An arginine near the start of the target's chain stands out in this site: the starting binder meets it with a salt bridge, hydrogen bonding and a tyrosine packed alongside. The target is a SnoaL-like domain-containing protein from Actinomycetes, and the binder is a helical, 69-residue minibinder. All structures and binding effects here are inferred by computation, not observed.

Target sequence: MTTSNRRALLLSASIATGAALGLSTTASPGHAGPPGTPDGSPGGGRGRGREERNRQLVMAAFARQNSGGSFYDILADDVRWSIVNGRTYDSRAEFLAEGSAPILDRLRTILRMRPLQVWTDGDTVIVHFEADAVALDGLAYHNEYCWILRMRANQVFRVHAFLDMVAVANLVDRVKLPAGR

Starting binder: MFDEFMERLNERMDERVREAAEAGRAPRNEDEAFEIFKELFRELEKEMGVDFYMNDEIIRILLRGYLDS

The predicted pose of the binder on its target:
């Protein structure tokens, strides 16, 4: 769709309800919108378009996690990931191997990550979410998270992860990994 | 999959809004647009056999992205 700003079109239709928009141009599907995009305005504030892009990228990562992919594909190779009352990891590879794998490898199902609230301030995205899975022992793993994500170049390069570390310890203590792990 | 889902959702929303406008019933505000967008979101989830576990607040955030694009 080549509409330059759908919000502006919505507001225009609301105000002028049927007046000027009663013309046959609205009956010309596909091209009834305004002429080509003027160089867009950033919508009333510096960085609002970037904030929307960052929010969309993070929500897409949650959607990937929930549909058979991985949230962590959004991470920069050199991401720094800090876990409350836990460790800091200094790369994507280190975090995946030593941070997330101990949890994920103990699960029978994907880890579902249900976003509850999202805030954006510049290049920072904050997500409050719940996560659920069935562990290898058949019992539930449930947790509640707040991730503070710093964005750069469409990737996450810094994370502060807050979650219930008692729930993590319980999972790790009660579920043994298969031999060779 | 989510990129394709959102592309299809946005196309459906464009079509639905255009049809409503032609009938003189364009959504008048963000709340009315949200009800349409949410309906389409849930319909498309069912058609594609996916569940993204997104609540009303998150879907409204996605609507705002649609409106500002």
């Amino acid at each position: 769709m080549t509409t330059s700003n759908r919000r502006a079109l919505l507001l225009s239709a609301s105000i002028a309800t049927g007046a000027a928009l009663g013309l046959s141009t609205t009956a010309s599907p596909g091209h009834a919108g305004p002429p080509g995009t003027p160089d867009g305005s950033p919508g009333g504030g510096r960085g609002r378009g970037r904030e929307e892009r960052n929010r969309q990228l993070v929500m897409a990562a949650f959607a990937r996690q929930n549909s058979g992919g991985s949230f962590y594909d959004i991470l920069a190779d050199d991401v720094r990931w800090s876990i409350v009352n836990g460790r800091t990891y200094d790369s994507r590879a280190e975090f995946l191997a030593e941070g997330s794998a101990p949890i994920l490898d103990r699960l029978r199902t994907i880890l579902r990550m249900r976003p509850l609230q999202v805030w954006t301030d510049g290049d920072t995205v904050i997500v409050h979410f719940e996560a659920d899975a069935v562990a290898l022992d058949g019992l539930a793993y449930h947790n509640e998270y707040c991730w503070i994500l710093r964005m750069r170049a469409n990737q996450v390069f810094r994370v502060h992860a807050f979650l219930d570390m008692v729930a993590v310890a319980n999972l790790v203590d009660r579920v043994k990994l298969p031999a060779g792990r | 999959m989510f990129d394709e889902f959102m592309e299809r959702l946005n196309e459906r929303m464009d079509e639905r809004v255009r049809e409503a406008a032609e009938a003189g019933r364009a959504p008048r505000n963000e709340d009315e647009a949200f009800e349409i967008f949410k309906e389409l979101f849930r319909e498309l989830e069912k058609e594609m056999g996916v569940d993204f576990y997104m609540n009303d607040e998150i879907i409204r955030i996605l609507l705002r992205g649609y409106l500002d694009s």

That arginine is target R6, which forms a helical patch with R7 and L10. The binder also reaches the target's stretch from E52 to S67 and its strand residues from R112 onward. Swaps always refer to the binder, and each mutant is built on the current lead, the best design so far.

## Mutant 1: F52Q

F52Q lowers predicted affinity relative to the starting design. In a binder loop, F52 rests against target A63 and S67. Glutamine keeps the backbone hydrogen bond to target N66 and adds a bond to the backbone of A63, but leaves S67. The binder shifts, and its F2 loses target A60 and A63. The ring probably helps seat the loop, and it stays.

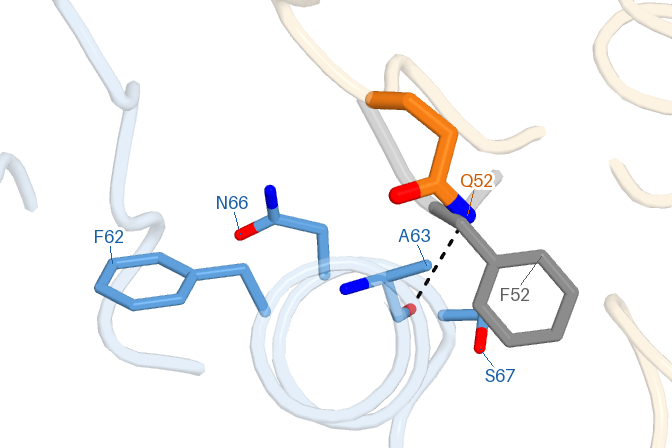
F52Q near target F62, A63, N66 and S67, with the old side chain gray, the new one orange and target residues blue. Each close-up shows one of several predicted models, with close polar atoms joined by dashes; the text follows the consensus of the predictions, so the two can differ.

## Mutant 2: S69D

When S69D is introduced, the modelled complex is far weaker. The binder's terminal serine hydrogen-bonds to target R6. Aspartate might seem a natural partner for arginine, but this mutant cannot be placed reliably on the target, so the cause is unclear.

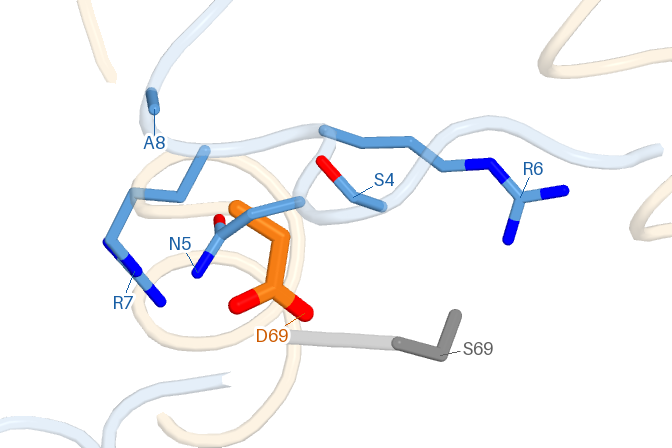
S69D laid onto the earlier pose, beside target N5, R6 and R7.

## Mutant 3: L67W

L67W makes little predicted difference to complex formation. In binder helix 3, L67 lies against target R7 and L10, and its backbone hydrogen-bonds to that of R7. Tryptophan retains only the L10 contact, its broad ring perhaps making up for the rest. Leucine is kept.

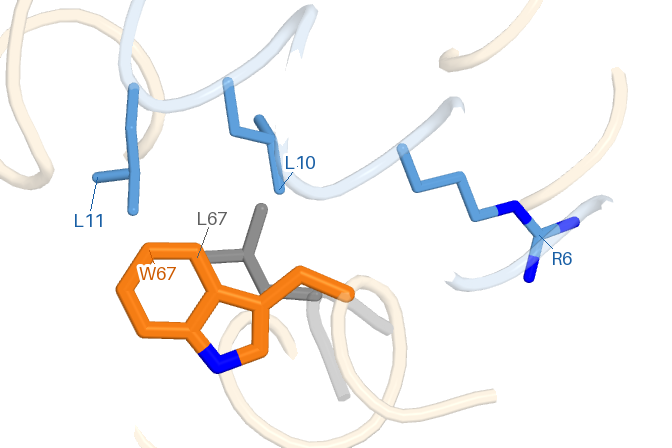
L67W near target R6, L10 and L11, with the old binder laid onto the new pose.

## Mutant 4: L67V

L67V is computed to underperform the current lead by a wide margin. No trustworthy pose emerges. Since leucine and tryptophan both reach target L10, valine may be too short, or its branching near the backbone may suit the helix poorly.

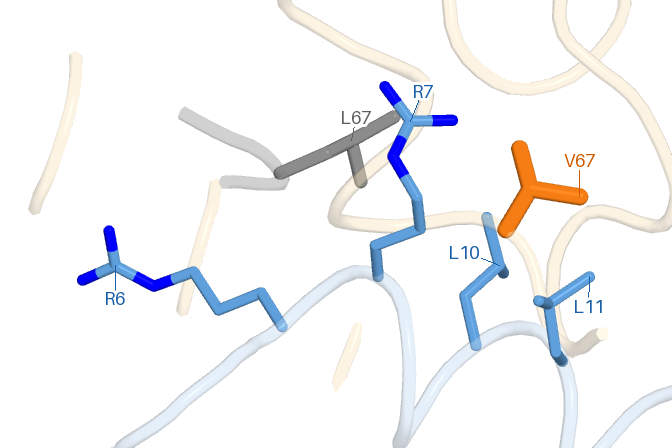
L67V laid onto the earlier pose, near target R6, R7, L10 and L11.

## Mutant 5: F2Y+N10Y

Applied to the current lead, F2Y+N10Y strongly favors predicted binding. Both swaps sit in helix 1. Y2 preserves phenylalanine's contacts with target A60 and A63, while Y10 lies against target R6, which asparagine only grazed. Binder V17, A26 and I61 also gain contact with target L10, A13 and V118, respectively.

An aromatic ring suits arginine's flat, charged end, a plausible source of the gain, but neither swap is tested alone. Both are carried forward.

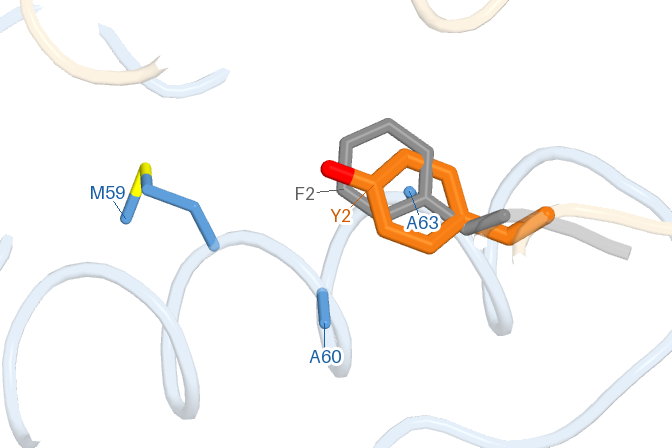
F2Y beside target M59, A60 and A63.

## Mutant 6: E57F

Grafting E57F onto the current lead greatly loosens its predicted grip. E57, in helix 3, skims target L116, Q117 and V118. Phenylalanine settles against Q117, as does binder I58. The added packing does not explain the loss, though a greasy ring may be ill suited to this peripheral position.

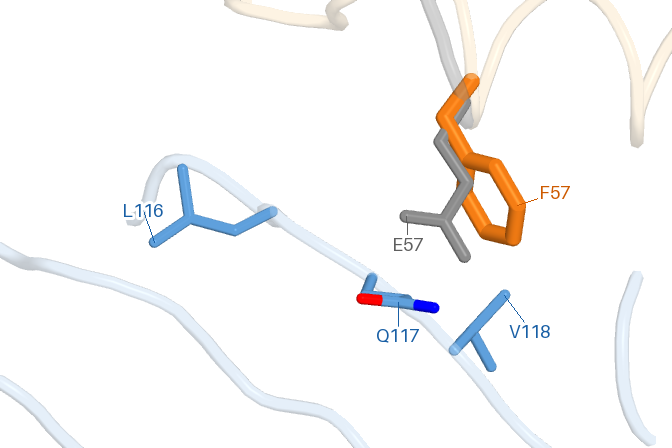
E57F beside target L116, Q117 and V118.

## Mutant 7: I61Y

I61Y sharply decreases computed affinity. In helix 3, I61 touches target R55 and V118 and makes a backbone hydrogen bond to Q56. Tyrosine keeps R55 and reaches target M59, but gives up V118 and the hydrogen bond. This spot between the target's helix and strand seems to prefer a compact nonpolar group.

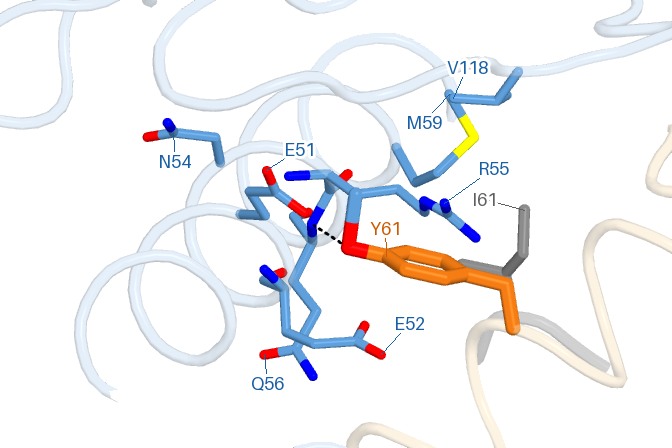
I61Y among target R55, Q56, M59 and V118.

## Mutant 8: E57M

With E57M introduced, the complex is predicted to be weaker. Like phenylalanine, methionine turns a glancing contact with target Q117 into packing, and new contacts appear elsewhere, including binder L62 with target M59. Both hydrophobic replacements lose, the flexible one by less, suggesting that glutamate's charge or ease of hydration matters. E57 stays.

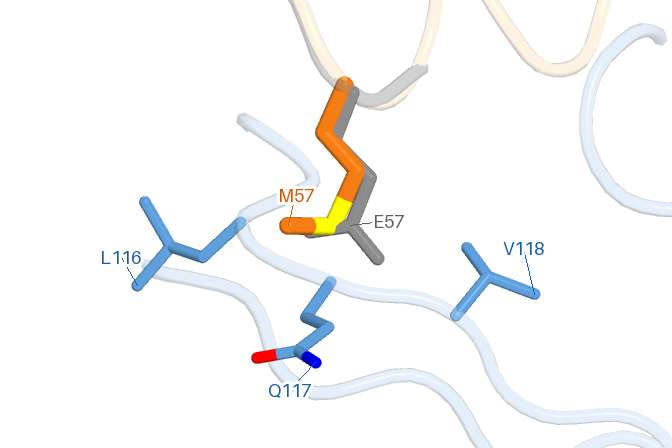
E57M next to target L116, Q117 and V118.

## Mutant 9: Y53G

The computed consequence of Y53G for complex formation is a gain. The loop tyrosine lies against target N66, R112 and R114 and hydrogen-bonds to R112, whereas glycine hardly reaches them. Binder D51, however, now forms a salt bridge and a backbone hydrogen bond with R112. Removing the ring may give the loop the room or flexibility for that pairing. This mutant becomes the current lead.

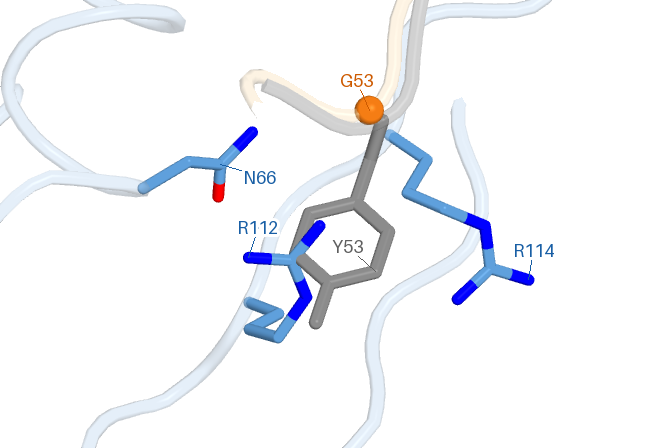
Y53G near target N66, R112 and R114.

## Mutant 10: D51Y+I58M

D51Y+I58M falls far behind the current lead in predicted binding. In the loop, Y51 keeps the backbone hydrogen bond to target R112 but cannot form the salt bridge. In helix 3, M58 adds target Q117 and V118 to isoleucine's contacts with M59 and P115. The lost charge pair is a likely cost, although either swap could be responsible.

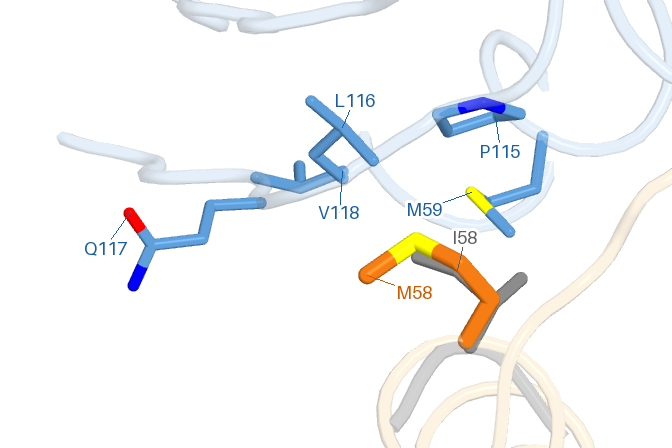
I58M among target M59, P115, Q117 and V118.

## Mutant 11: R25K+Y66R

Applied together, R25K+Y66R disfavors binding in the model. Loop residue 25 loses its faint contact with target T17. In helix 3, R66 lies against target R6 as tyrosine did, but brings like charges together. The binder shifts, losing contacts between its P27, N55 and I61 and target L10, L116 and R55, respectively. Repulsion is a reasonable explanation, though the swaps are not separated.

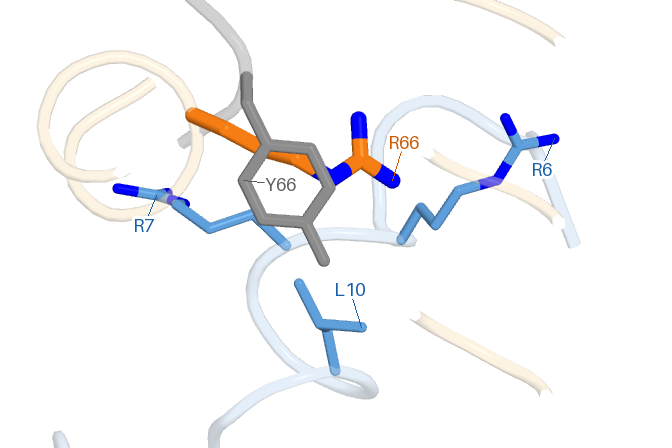
Y66R beside target R6, R7 and L10.

## Mutant 12: S69N

Grafting S69N onto the current lead leaves its predicted grip about the same. Serine hydrogen-bonds to target R6 through both backbone and side chain, while asparagine only brushes target S4 and R6. Those bonds appear dispensable in this design, but with nothing gained, serine stays.

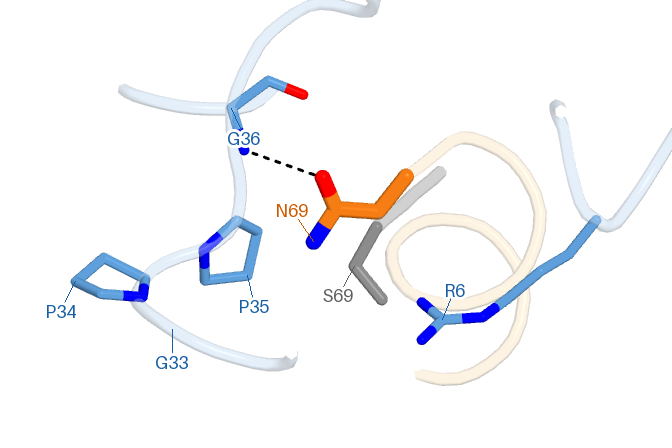
S69N near target R6, G33, P34, P35 and G36.

## Mutant 13: A23S+S69D

A23S+S69D roughly matches the current lead in computed affinity. Residue 23, in helix 1, has no lasting target contact in either form. D69 trades serine's hydrogen bonds for a salt bridge with target R6. The contrast with S69D in the starting design suggests that context matters, whether through the adopted swaps or A23S. The pair is not kept.

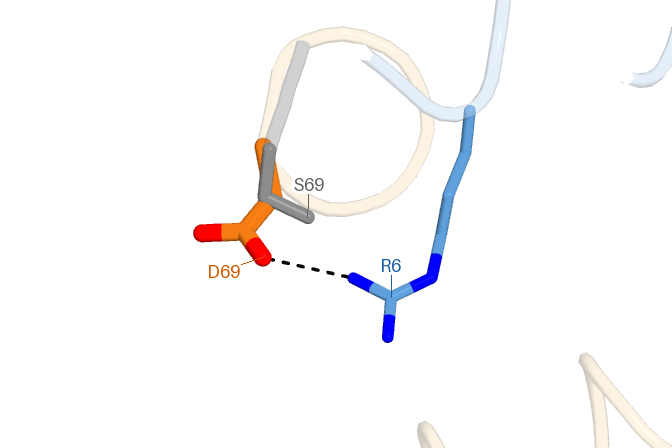
S69D beside target R6.

## Mutant 14: A26P

When A26P is introduced, the modelled complex is about as tight as before. Proline keeps this loop position against target A13 and also reaches T17. The loop appears to tolerate the rigid ring without profiting from the extra contact, and alanine remains.

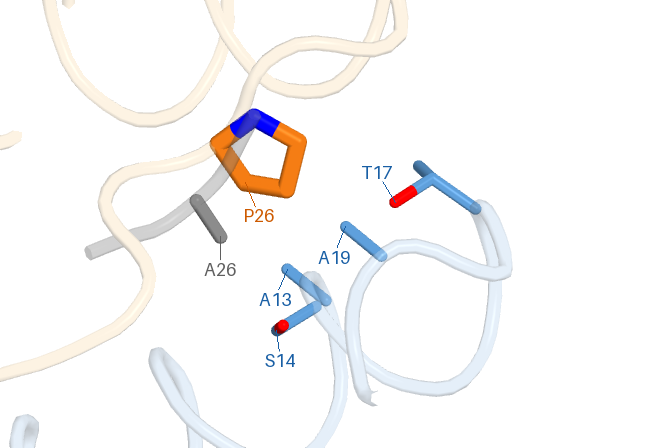
A26P near target A13, S14, T17 and A19.

## Mutant 15: E30D

E30D has no clear predicted effect on complex formation. Either acid in helix 2 forms a salt bridge with target R7, so side-chain length seems to matter little. Binder N55 loses its hydrogen bond to the backbone of target L116 without evident cost. The current lead is unchanged.

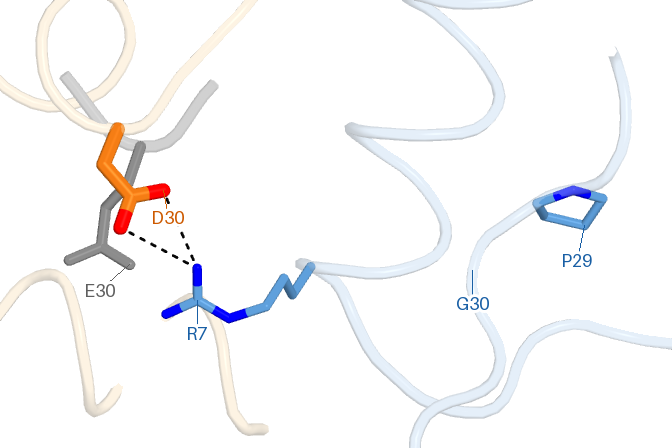
E30D near target R7, P29 and G30.

## Mutant 16: L62F

L62F outperforms the current lead in predicted binding. From helix 3, leucine scarcely reaches target M59, while phenylalanine covers M59, A60 and A63. The small alanines probably leave a shallow nonpolar surface that the ring can fill. Binder M1 and V50 also gain target S67, binder Y2 meets target R64, and binder D68 no longer sits near the like-charged target E52. The swap is adopted.

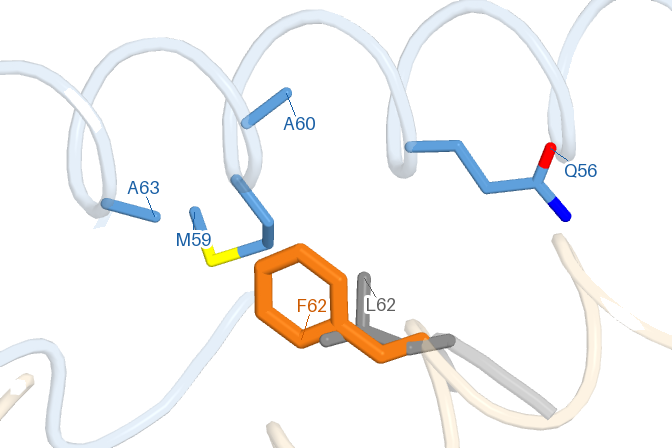
L62F beside target Q56, M59, A60 and A63.

## Mutant 17: M54L

Applied to the current lead, M54L is expected to be about neutral for binding. The loop methionine touches target F62, A63 and P115, but leucine keeps only P115, and binder E30 loses its salt bridge to target R7. The contacts do not explain why this costs so little. Methionine stays.

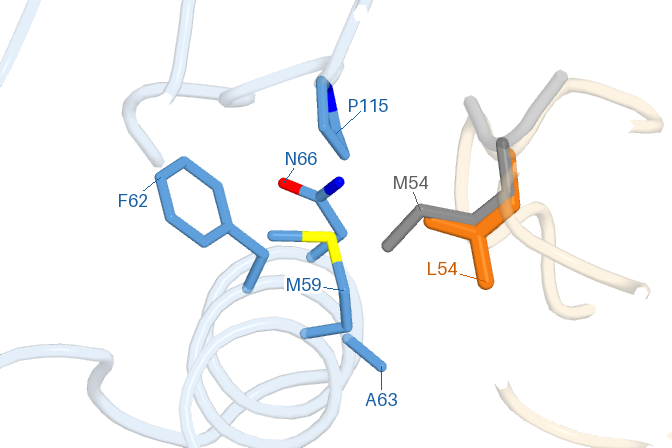
M54L among target M59, F62, A63, N66 and P115.

## What the predictions favor

The best design overall carries F2Y+N10Y+Y53G+L62F. It is predicted to bind far better than the start, with a confidently modelled interface.

Final binder: MYDEFMERLYERMDERVREAAEAGRAPRNEDEAFEIFKELFRELEKEMGVDFGMNDEIIRIFLRGYLDS

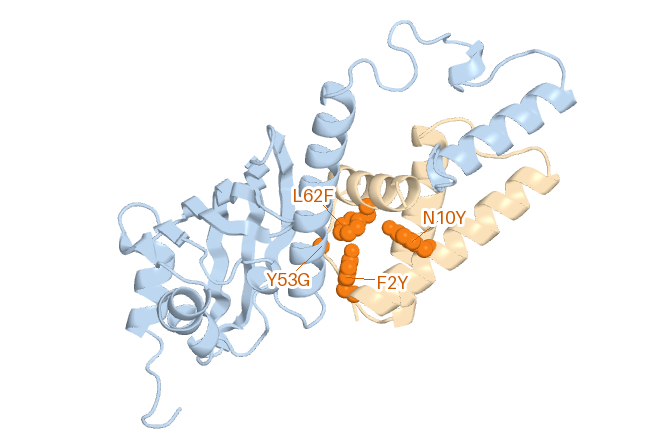
The final complex, with the target pale blue, the binder pale orange and side chains that differ from the start as orange spheres.

Around target M59, A60, A63 and S67, the predictions favor aromatic rings at binder positions 2, 52 and 62. Isoleucines 58 and 61 extend that packing toward target P115 and V118. Beside target R112, they favor aspartate at 51 with glycine at 53.

At target R6 and R7, the favored binder offers tyrosines at 10 and 66 and acids at 14, 30 and 68, with leucine or tryptophan at 67 nearby. Serine is a dependable choice at 69, where aspartate's effect varies with context.

The predictions argue against glutamine at binder position 52, hydrophobic groups at 57, tyrosine at 61 and valine at 67. Less certainly, because the swaps came in pairs, they also warn against removing the charge at 51 or placing a positive one beside target R6.